# Editing a minibinder against an Actinomycetota response regulatory domain-containing protein

Target sequence: MSQHPPLRVLVYSDDRDVRAAVLAALGARPHPDLPAFEYIECATEPVVLQHLDGKRPGGRPDLVILDGEAVPVGGLGIARQIKDEIFQAPPVLVLTGRPQDEWLATWSRAEAALPHPIDPLRLAETVIALARGVVAAA

Starting binder, 70 residues: SEEEEALRRYLRENQEEFFRVLDRIWKKLKKDIKDPVKRIRLFDKYVEEYMSGRADVEEILEEIERLKNQ

Modelled complex:
């Protein structure tokens, strides 16, 4: 039985079908050993940055999932901004589409990268692993 | 595709040079473009221009310098 508040998971894409696929793959409680997930859906990069700067109610997200194929701004520059500028930034997972996206994800210092189309099992495994790290550090 | 595999091979074989180029662009943007939203939008644009061969790194840095004064 979890005695911790939900993990706040930010999901960024301009494409609502991408966001829905992420939420569907993870669900409200991806693993019984973890707290429930509470999702923060963002369609634009300014809103992502506001959450990471702590300028939104509820504080910073605990884990960040960025769509590297989002338009007009993909998640890779956002990932680098987060890792450069946010003290003790949460772990970042980037969803990649182009070959350079995988390399940019590495350069950005995102903790993980997974390709489109979203494989729900791989996504869940990856996010569960990142979330375990968040819980352990808390 | 054959084009994607070729690009992956190129990036793997040239990792240090590519990261140096990205760092130069990003560092200049952080210095000269204070709005993080504008900075990120320009980064995406310039990386695409560089990867497509439409601009080299020196041209990108000069363009950022010009934008700094606007």
């Amino acid at each position: 039985m979890s005695q911790h508040p939900p993990l706040r998971v930010l999901v960024y894409s301009d494409d609502r079908d991408v966001r829905a696929a992420v939420l569907a793959a993870l669900g409200a409680r991806p693993h019984p050993d973890l707290p429930a997930f509470e999702y923060i859906e963002c369609a634009t990069e300014p809103v992502v940055l506001q959450h990471l700067d702590g300028k939104r109610p509820g504080g910073r997200p605990d884990l960040v999932i960025l769509d590297g194929e989002a338009v007009p701004v993909g998640g890779l520059g956002i990932a680098r901004q987060i890792k450069d500028e946010i003290f003790q930034a949460p772990p970042v997972l980037v969803l990649t589409g182009r070959p350079q996206d995988e390399w940019l994800a590495t350069w950005s210092r995102a903790e993980a990268a997974l390709p489109h189309p979203i494989d729900p099992l791989r996504l869940a495994e990856t996010v569960i692993a990142l979330a375990r790290g968040v819980v352990a550090a808390a | 595709s054959e084009e994607e595999e070729a690009l992956r091979r190129y990036l793997r074989e040239n990792q240090e040079e590519f990261f140096r180029v990205l760092d130069r662009i990003w560092k200049k943007l952080k210095k000269d473009i204070k709005d993080p939203v504008k900075r990120i939008r320009l980064f995406d644009k310039y990386v695409e221009e560089y990867m497509s061969g439409r601009a080299d790194v020196e041209e990108i840095l000069e363009e950022i310098e010009r934008l700094k004064n606007q």

The site on this response regulatory domain was mostly helical. Binder helix 1 lay near target Pro99, helix 2 covered target Trp103 and Trp107 and reached the charged Arg80, Asp84 and Glu85, and helix 3 faced target Glu45, Leu49 and the stretch from Val73 to Gln81.

All structures and binding outcomes here were computed, not measured. Each variant was compared with its parent, the best design up to that point, and edits always name binder residues.

## Glutamine in place of Trp26, leucine in place of Pro36, tryptophan in place of Arg41

Trp26 lay against target Arg80, Gln81 and Trp107 and hydrogen-bonded to Asp84. Pro36 touched target Leu49, and Arg41 paired with target Glu45. The variant was a far poorer predicted binder and could not be placed reliably. Losing the large indole is a plausible cause, though no edit was isolated.

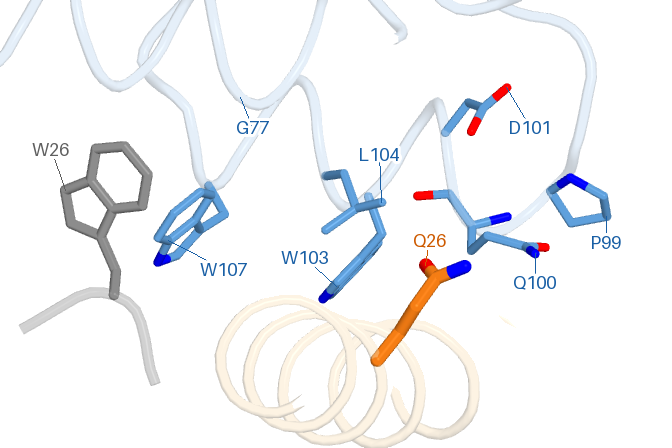
Glutamine in place of Trp26, laid onto the parent's pose, with the old side chain gray, the new orange and target residues, including Trp103 and Trp107, blue. Each close-up shows one of several predicted models, with close polar atoms joined by dashes; some don't hold up in repeat predictions, and the text doesn't count them.

## Asparagine in place of Phe19

Phe19 rested on target Trp103, Thr106 and Trp107. The prediction hardly moved, and the parent stayed. Asn19 only grazed the tryptophans, suggesting that the phenyl ring contributed less than its contacts implied.

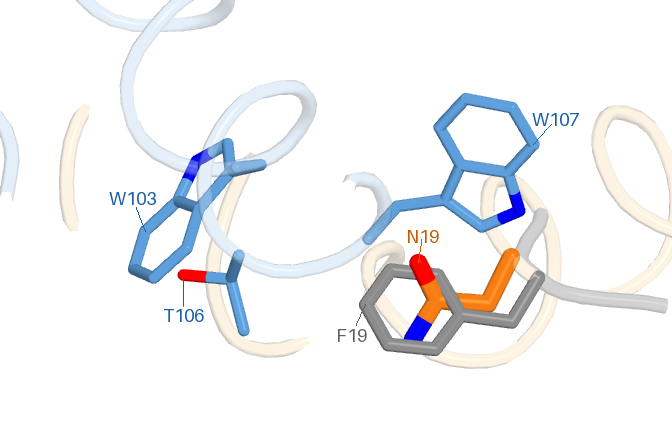
Asparagine in place of Phe19, with target Trp103, Thr106 and Trp107.

## Tyrosine in place of Pro36

Pro36, in helix 3, touched target Leu49. This variant underperformed in silico. Tyr36 leaned on target Gln81 instead, perhaps a poor trade for a compact nonpolar contact.

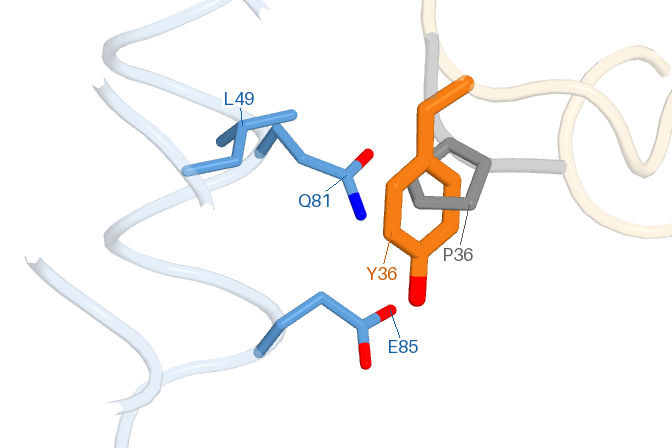
Tyrosine in place of Pro36, with target Leu49, Gln81 and Glu85.

## Asparagine in place of Asp44

Asp44 hydrogen-bonded to the backbone of target Gly74. The modelled interface deteriorated. Asn44 merely brushed that loop, and binder Pro36 left target Leu49. A new salt bridge from binder Glu48 to target Arg98 apparently could not offset these losses.

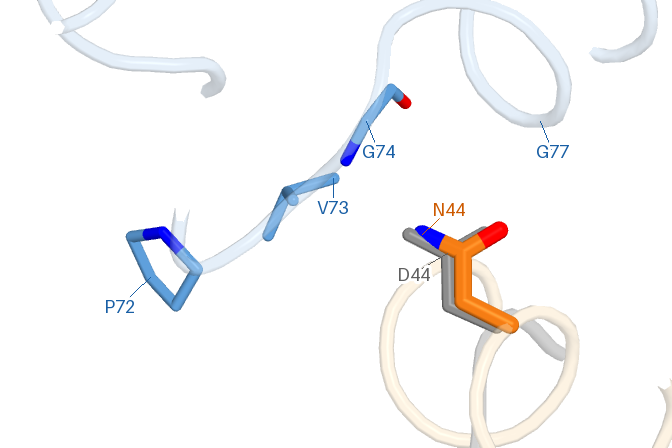
Asparagine in place of Asp44, with target Val73, Gly74 and Gly77.

## Glycine in place of Glu4, asparagine in place of Phe18, valine in place of Asp44

Glu4 touched target Pro99, Phe18 met target Trp103, and Asp44 held the target's Gly74 backbone. The variant came out behind in the prediction, with no dependable placement. Valine's side chain cannot hydrogen-bond, glycine can loosen a helix and asparagine lacks an aromatic face, so any of them may have contributed.

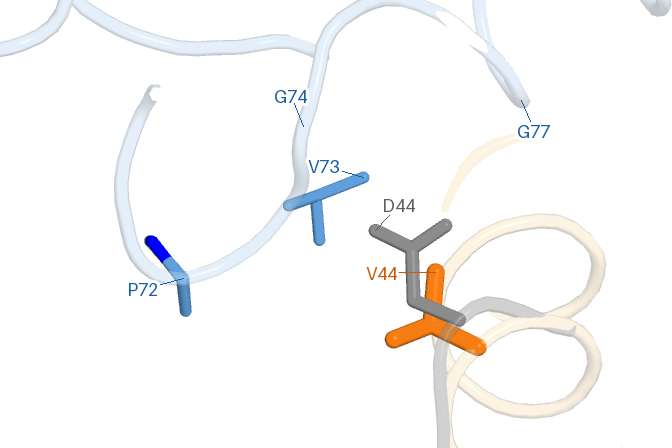
Valine in place of Asp44, with target Val73, Gly74 and Gly77.

## Alanine in place of Leu22, tyrosine in place of Trp26 and of Val37

Leu22 touched target Leu104 and Trp107, Trp26 spanned target Arg80, Gln81 and Trp107, and Val37 met target Glu45 and Pro46. Predicted binding fell sharply, and the pose was uncertain. Smaller side chains around target Trp107 may have left it poorly covered.

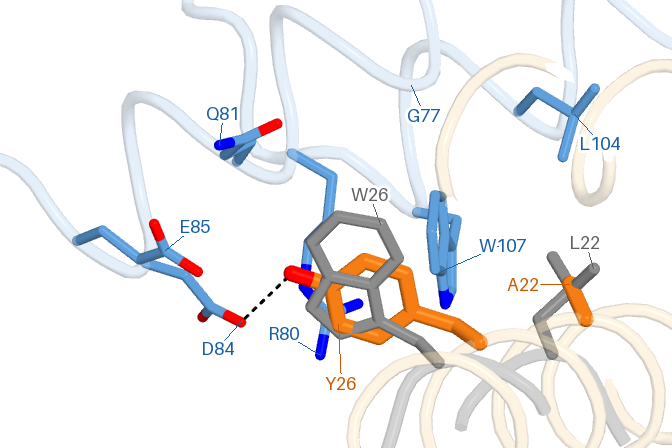
Tyrosine in place of Trp26 and alanine in place of Leu22, with target Arg80, Leu104 and Trp107.

## Asparagine in place of Leu11, leucine in place of Ile40, glutamate in place of Arg41

Leu11 touched target Gln100 and Trp103, Ile40 sat among target Leu49, Val73, Gly77, Ile78 and Gln81, and Arg41 paired with target Glu45. The variant drew level in the prediction and was not kept. Asn11 grazed target Trp103, Leu40 retained target Leu49, Gly77 and Ile78, and Glu41 faced the like charge of target Glu45. New contacts, binder Asn14 with target Trp103 and binder Glu48 with target Arg98, may have balanced the losses.

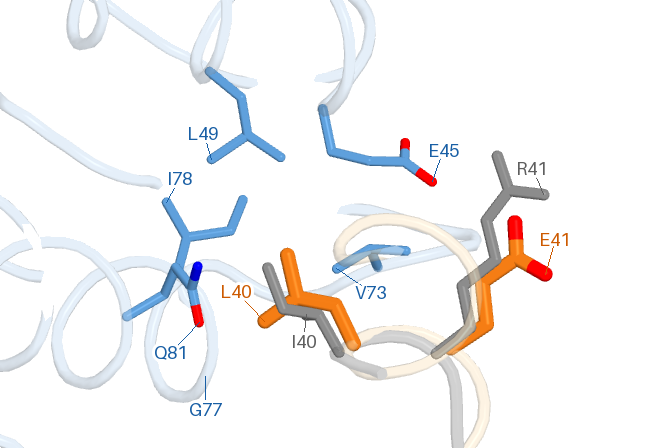
Leucine in place of Ile40 and glutamate in place of Arg41, with target Glu45, Leu49 and Ile78.

## Asparagine in place of Leu7, arginine in place of Pro36, glutamine in place of Val37

Leu7 touched target Pro99, while Pro36 and Val37 covered target Glu45, Pro46 and Leu49. The result was a poorer predicted binder. Asn7 had no lasting partner, Gln37 kept target Pro46, and Arg36 paired with target Asp53. Further salt bridges formed elsewhere, though binder Lys30 lost target Glu85. The new charge pairs seemingly did not replace nonpolar packing.

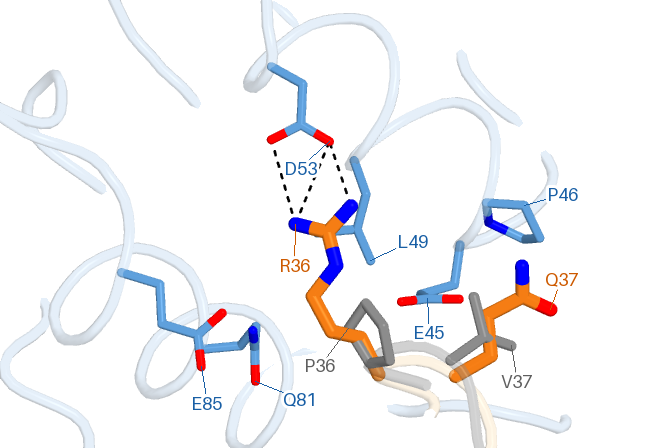
Arginine in place of Pro36 and glutamine in place of Val37, with target Pro46, Leu49 and Asp53.

## Alanine in place of Leu22, tyrosine in place of Phe43

Both original residues touched target Trp107, and Phe43 also lay over target Gly77. The variant underperformed in silico and found no convincing pose. Alanine may have left a cavity, or the added hydroxyl may have been buried without a partner.

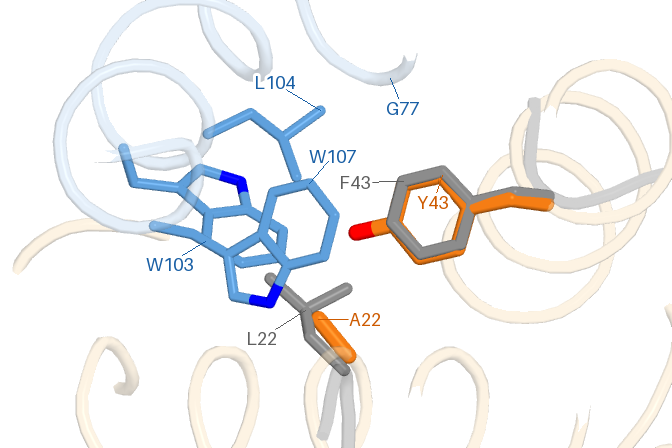
Tyrosine in place of Phe43 and alanine in place of Leu22, with target Gly77, Leu104 and Trp107.

## Tyrosine in place of Arg8

Arg8, in helix 1, touched target Pro99 and formed a salt bridge with target Glu102. The modelled interface improved, and this variant became the parent. Tyr8 lay against target Trp103 and hydrogen-bonded to it, to Asp101 and to the Gln100 backbone. A ring tipped with a hydroxyl probably suits this mixed aromatic and polar patch.

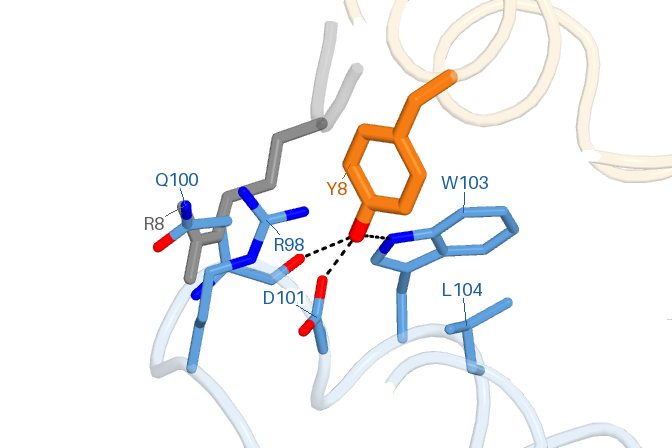
Tyrosine in place of Arg8, the earlier binder laid onto the variant's pose, with target Gln100, Asp101 and Trp103.

## Isoleucine in place of Leu22

In the Tyr8 parent, Leu22 touched target Trp107. Predicted binding was essentially unchanged, so leucine stayed. Ile22 made the same contact, suggesting that similar nonpolar bulk suffices.

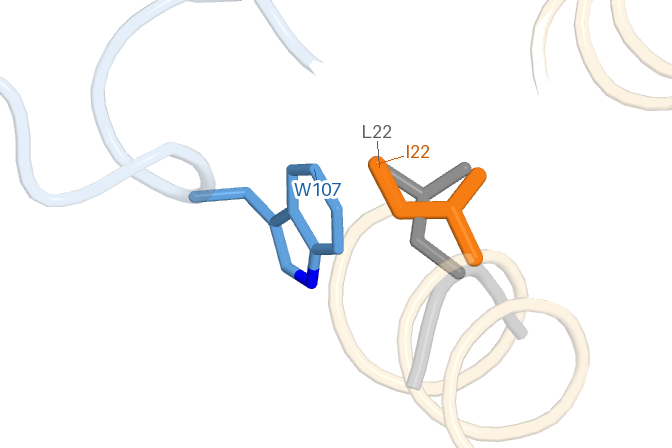
Isoleucine in place of Leu22, with target Trp107.

## Glutamate in place of Tyr8, isoleucine in place of Asp23, methionine in place of Val37

Tyr8 engaged target Gln100, Asp101 and Trp103. Asp23 paired with target Arg80 and hydrogen-bonded to Trp107, while Val37 touched target Pro46. The variant came out far behind in the prediction, leaving its contacts uncertain. Likely costs include losing Asp23's polar bonds and bringing an acid near target Asp101.

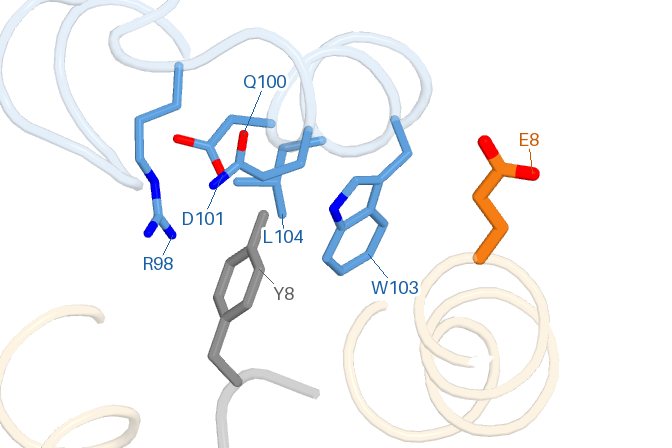
Glutamate in place of Tyr8, laid onto the parent's pose, with target Gln100, Asp101 and Trp103.

## Leucine in place of Phe18, tyrosine in place of Lys30, valine in place of Arg41

Phe18 rested on target Trp103 and Leu104, Lys30 paired with target Asp84 and Glu85, and Arg41 with target Glu45. The modelled interface deteriorated greatly, and no trustworthy pose emerged. Removing lysine's charge beside the target acids may have mattered, but the edits cannot be separated.

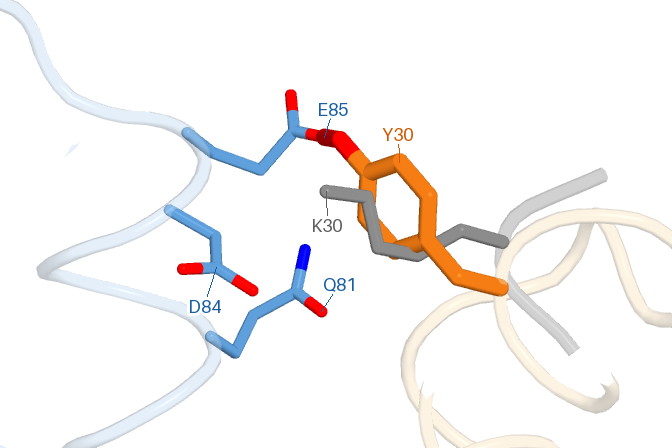
Tyrosine in place of Lys30, with target Gln81, Asp84 and Glu85.

## Asparagine in place of Leu11, leucine in place of Ile40

Leu11 now only skimmed target Trp103, and Ile40 touched target Gly77, Ile78 and Gln81. The variant outperformed the parent in silico, and both edits were carried forward. Asn11 stayed peripheral, Leu40 reached target Leu49 and Val73 as well as Gly77 and Ile78, and binder Arg12 gained target Gln100. Leucine may fit this nonpolar patch better, though neither edit was tested alone. The pair had brought no gain earlier, alongside Arg8 and Glu41, so context apparently mattered.

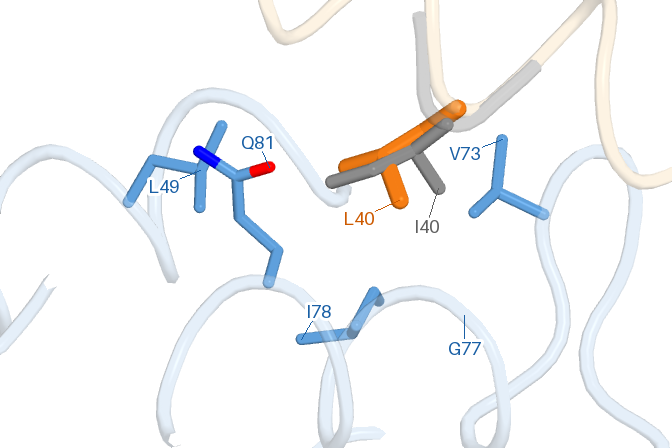
Leucine in place of Ile40, with target Leu49, Val73, Gly77 and Ile78.

## Lysine in place of Arg12, proline in place of Gln15

Both original residues touched target Trp103, and Arg12 also met target Gln100. The prediction was about even, and the parent was retained. Lys12 and Pro15 still reached the tryptophan, which may explain the tolerance despite proline's tendency to disrupt helices.

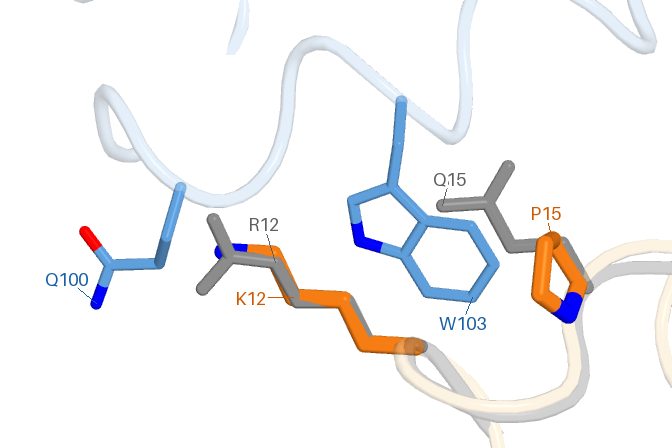
Lysine in place of Arg12 and proline in place of Gln15, with target Gln100 and Trp103.

## Glutamate in place of Arg41, serine in place of Asp44, leucine in place of Val47

Arg41 paired with target Glu45, Asp44 bonded to the target's Gly74 backbone, and Val47 had no persistent contact. This was a better predicted binder, and all three edits were kept. Ser44 preserved the backbone bond, suggesting that it matters more than the charge there. Leu47 grazed target Leu76, Glu41 sat near the like-charged target Glu45, and binder Leu40 lost target Val73. These contacts do not explain the gain.

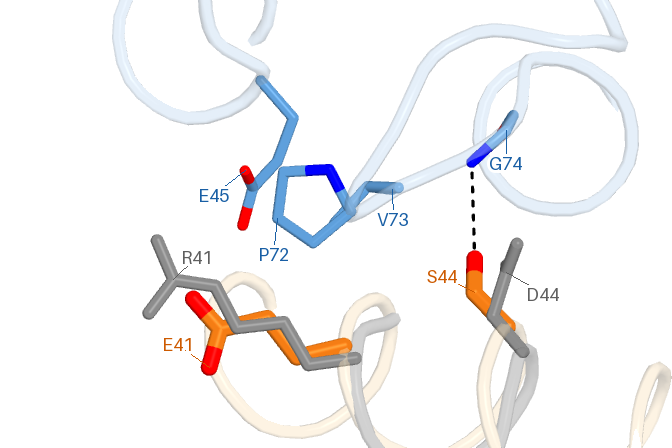
Serine in place of Asp44 and glutamate in place of Arg41, with target Glu45, Val73 and Gly74.

## The final design and what the target wants

That last variant was the overall best, a far better predicted binder than the start, with a confidently modelled interface. It carried Tyr8, Asn11, Leu40, Glu41, Ser44 and Leu47.

Final sequence: SEEEEALYRYNRENQEEFFRVLDRIWKKLKKDIKDPVKRLELFSKYLEEYMSGRADVEEILEEIERLKNQ

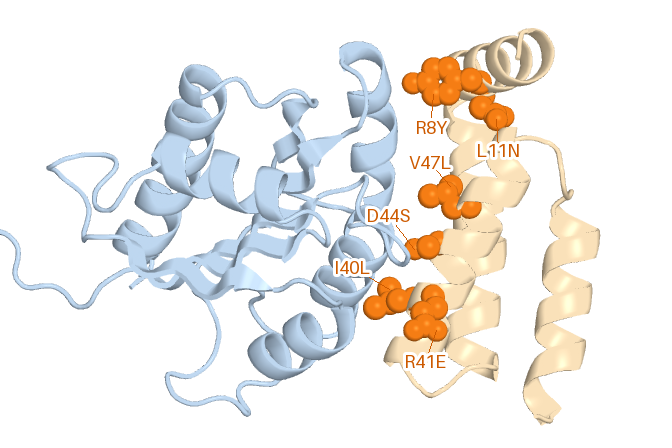
The final complex, target pale blue and binder pale orange, with side chains that differ from the start as orange spheres.

The predictions favor tyrosine at binder position 8, against target Asp101 and Trp103. They also favor leucine at 40, near target Leu49 and Ile78, and serine or aspartate at 44 to hold the target's Gly74 backbone, though leucine and serine were tested only in combinations.

On the evidence of combined edits, they favor keeping binder Phe18, Trp26, Phe43 and a bulky aliphatic residue at 22 around the target's tryptophans, with binder Asp23 and Lys30 meeting opposite charges. Binder positions 12, 15 and 19 were tolerant, and the salt bridge from 41 was dispensable. The predictions argue against large replacements for binder Pro36, asparagine at 44, and shrinking the side chains at 22 or 26.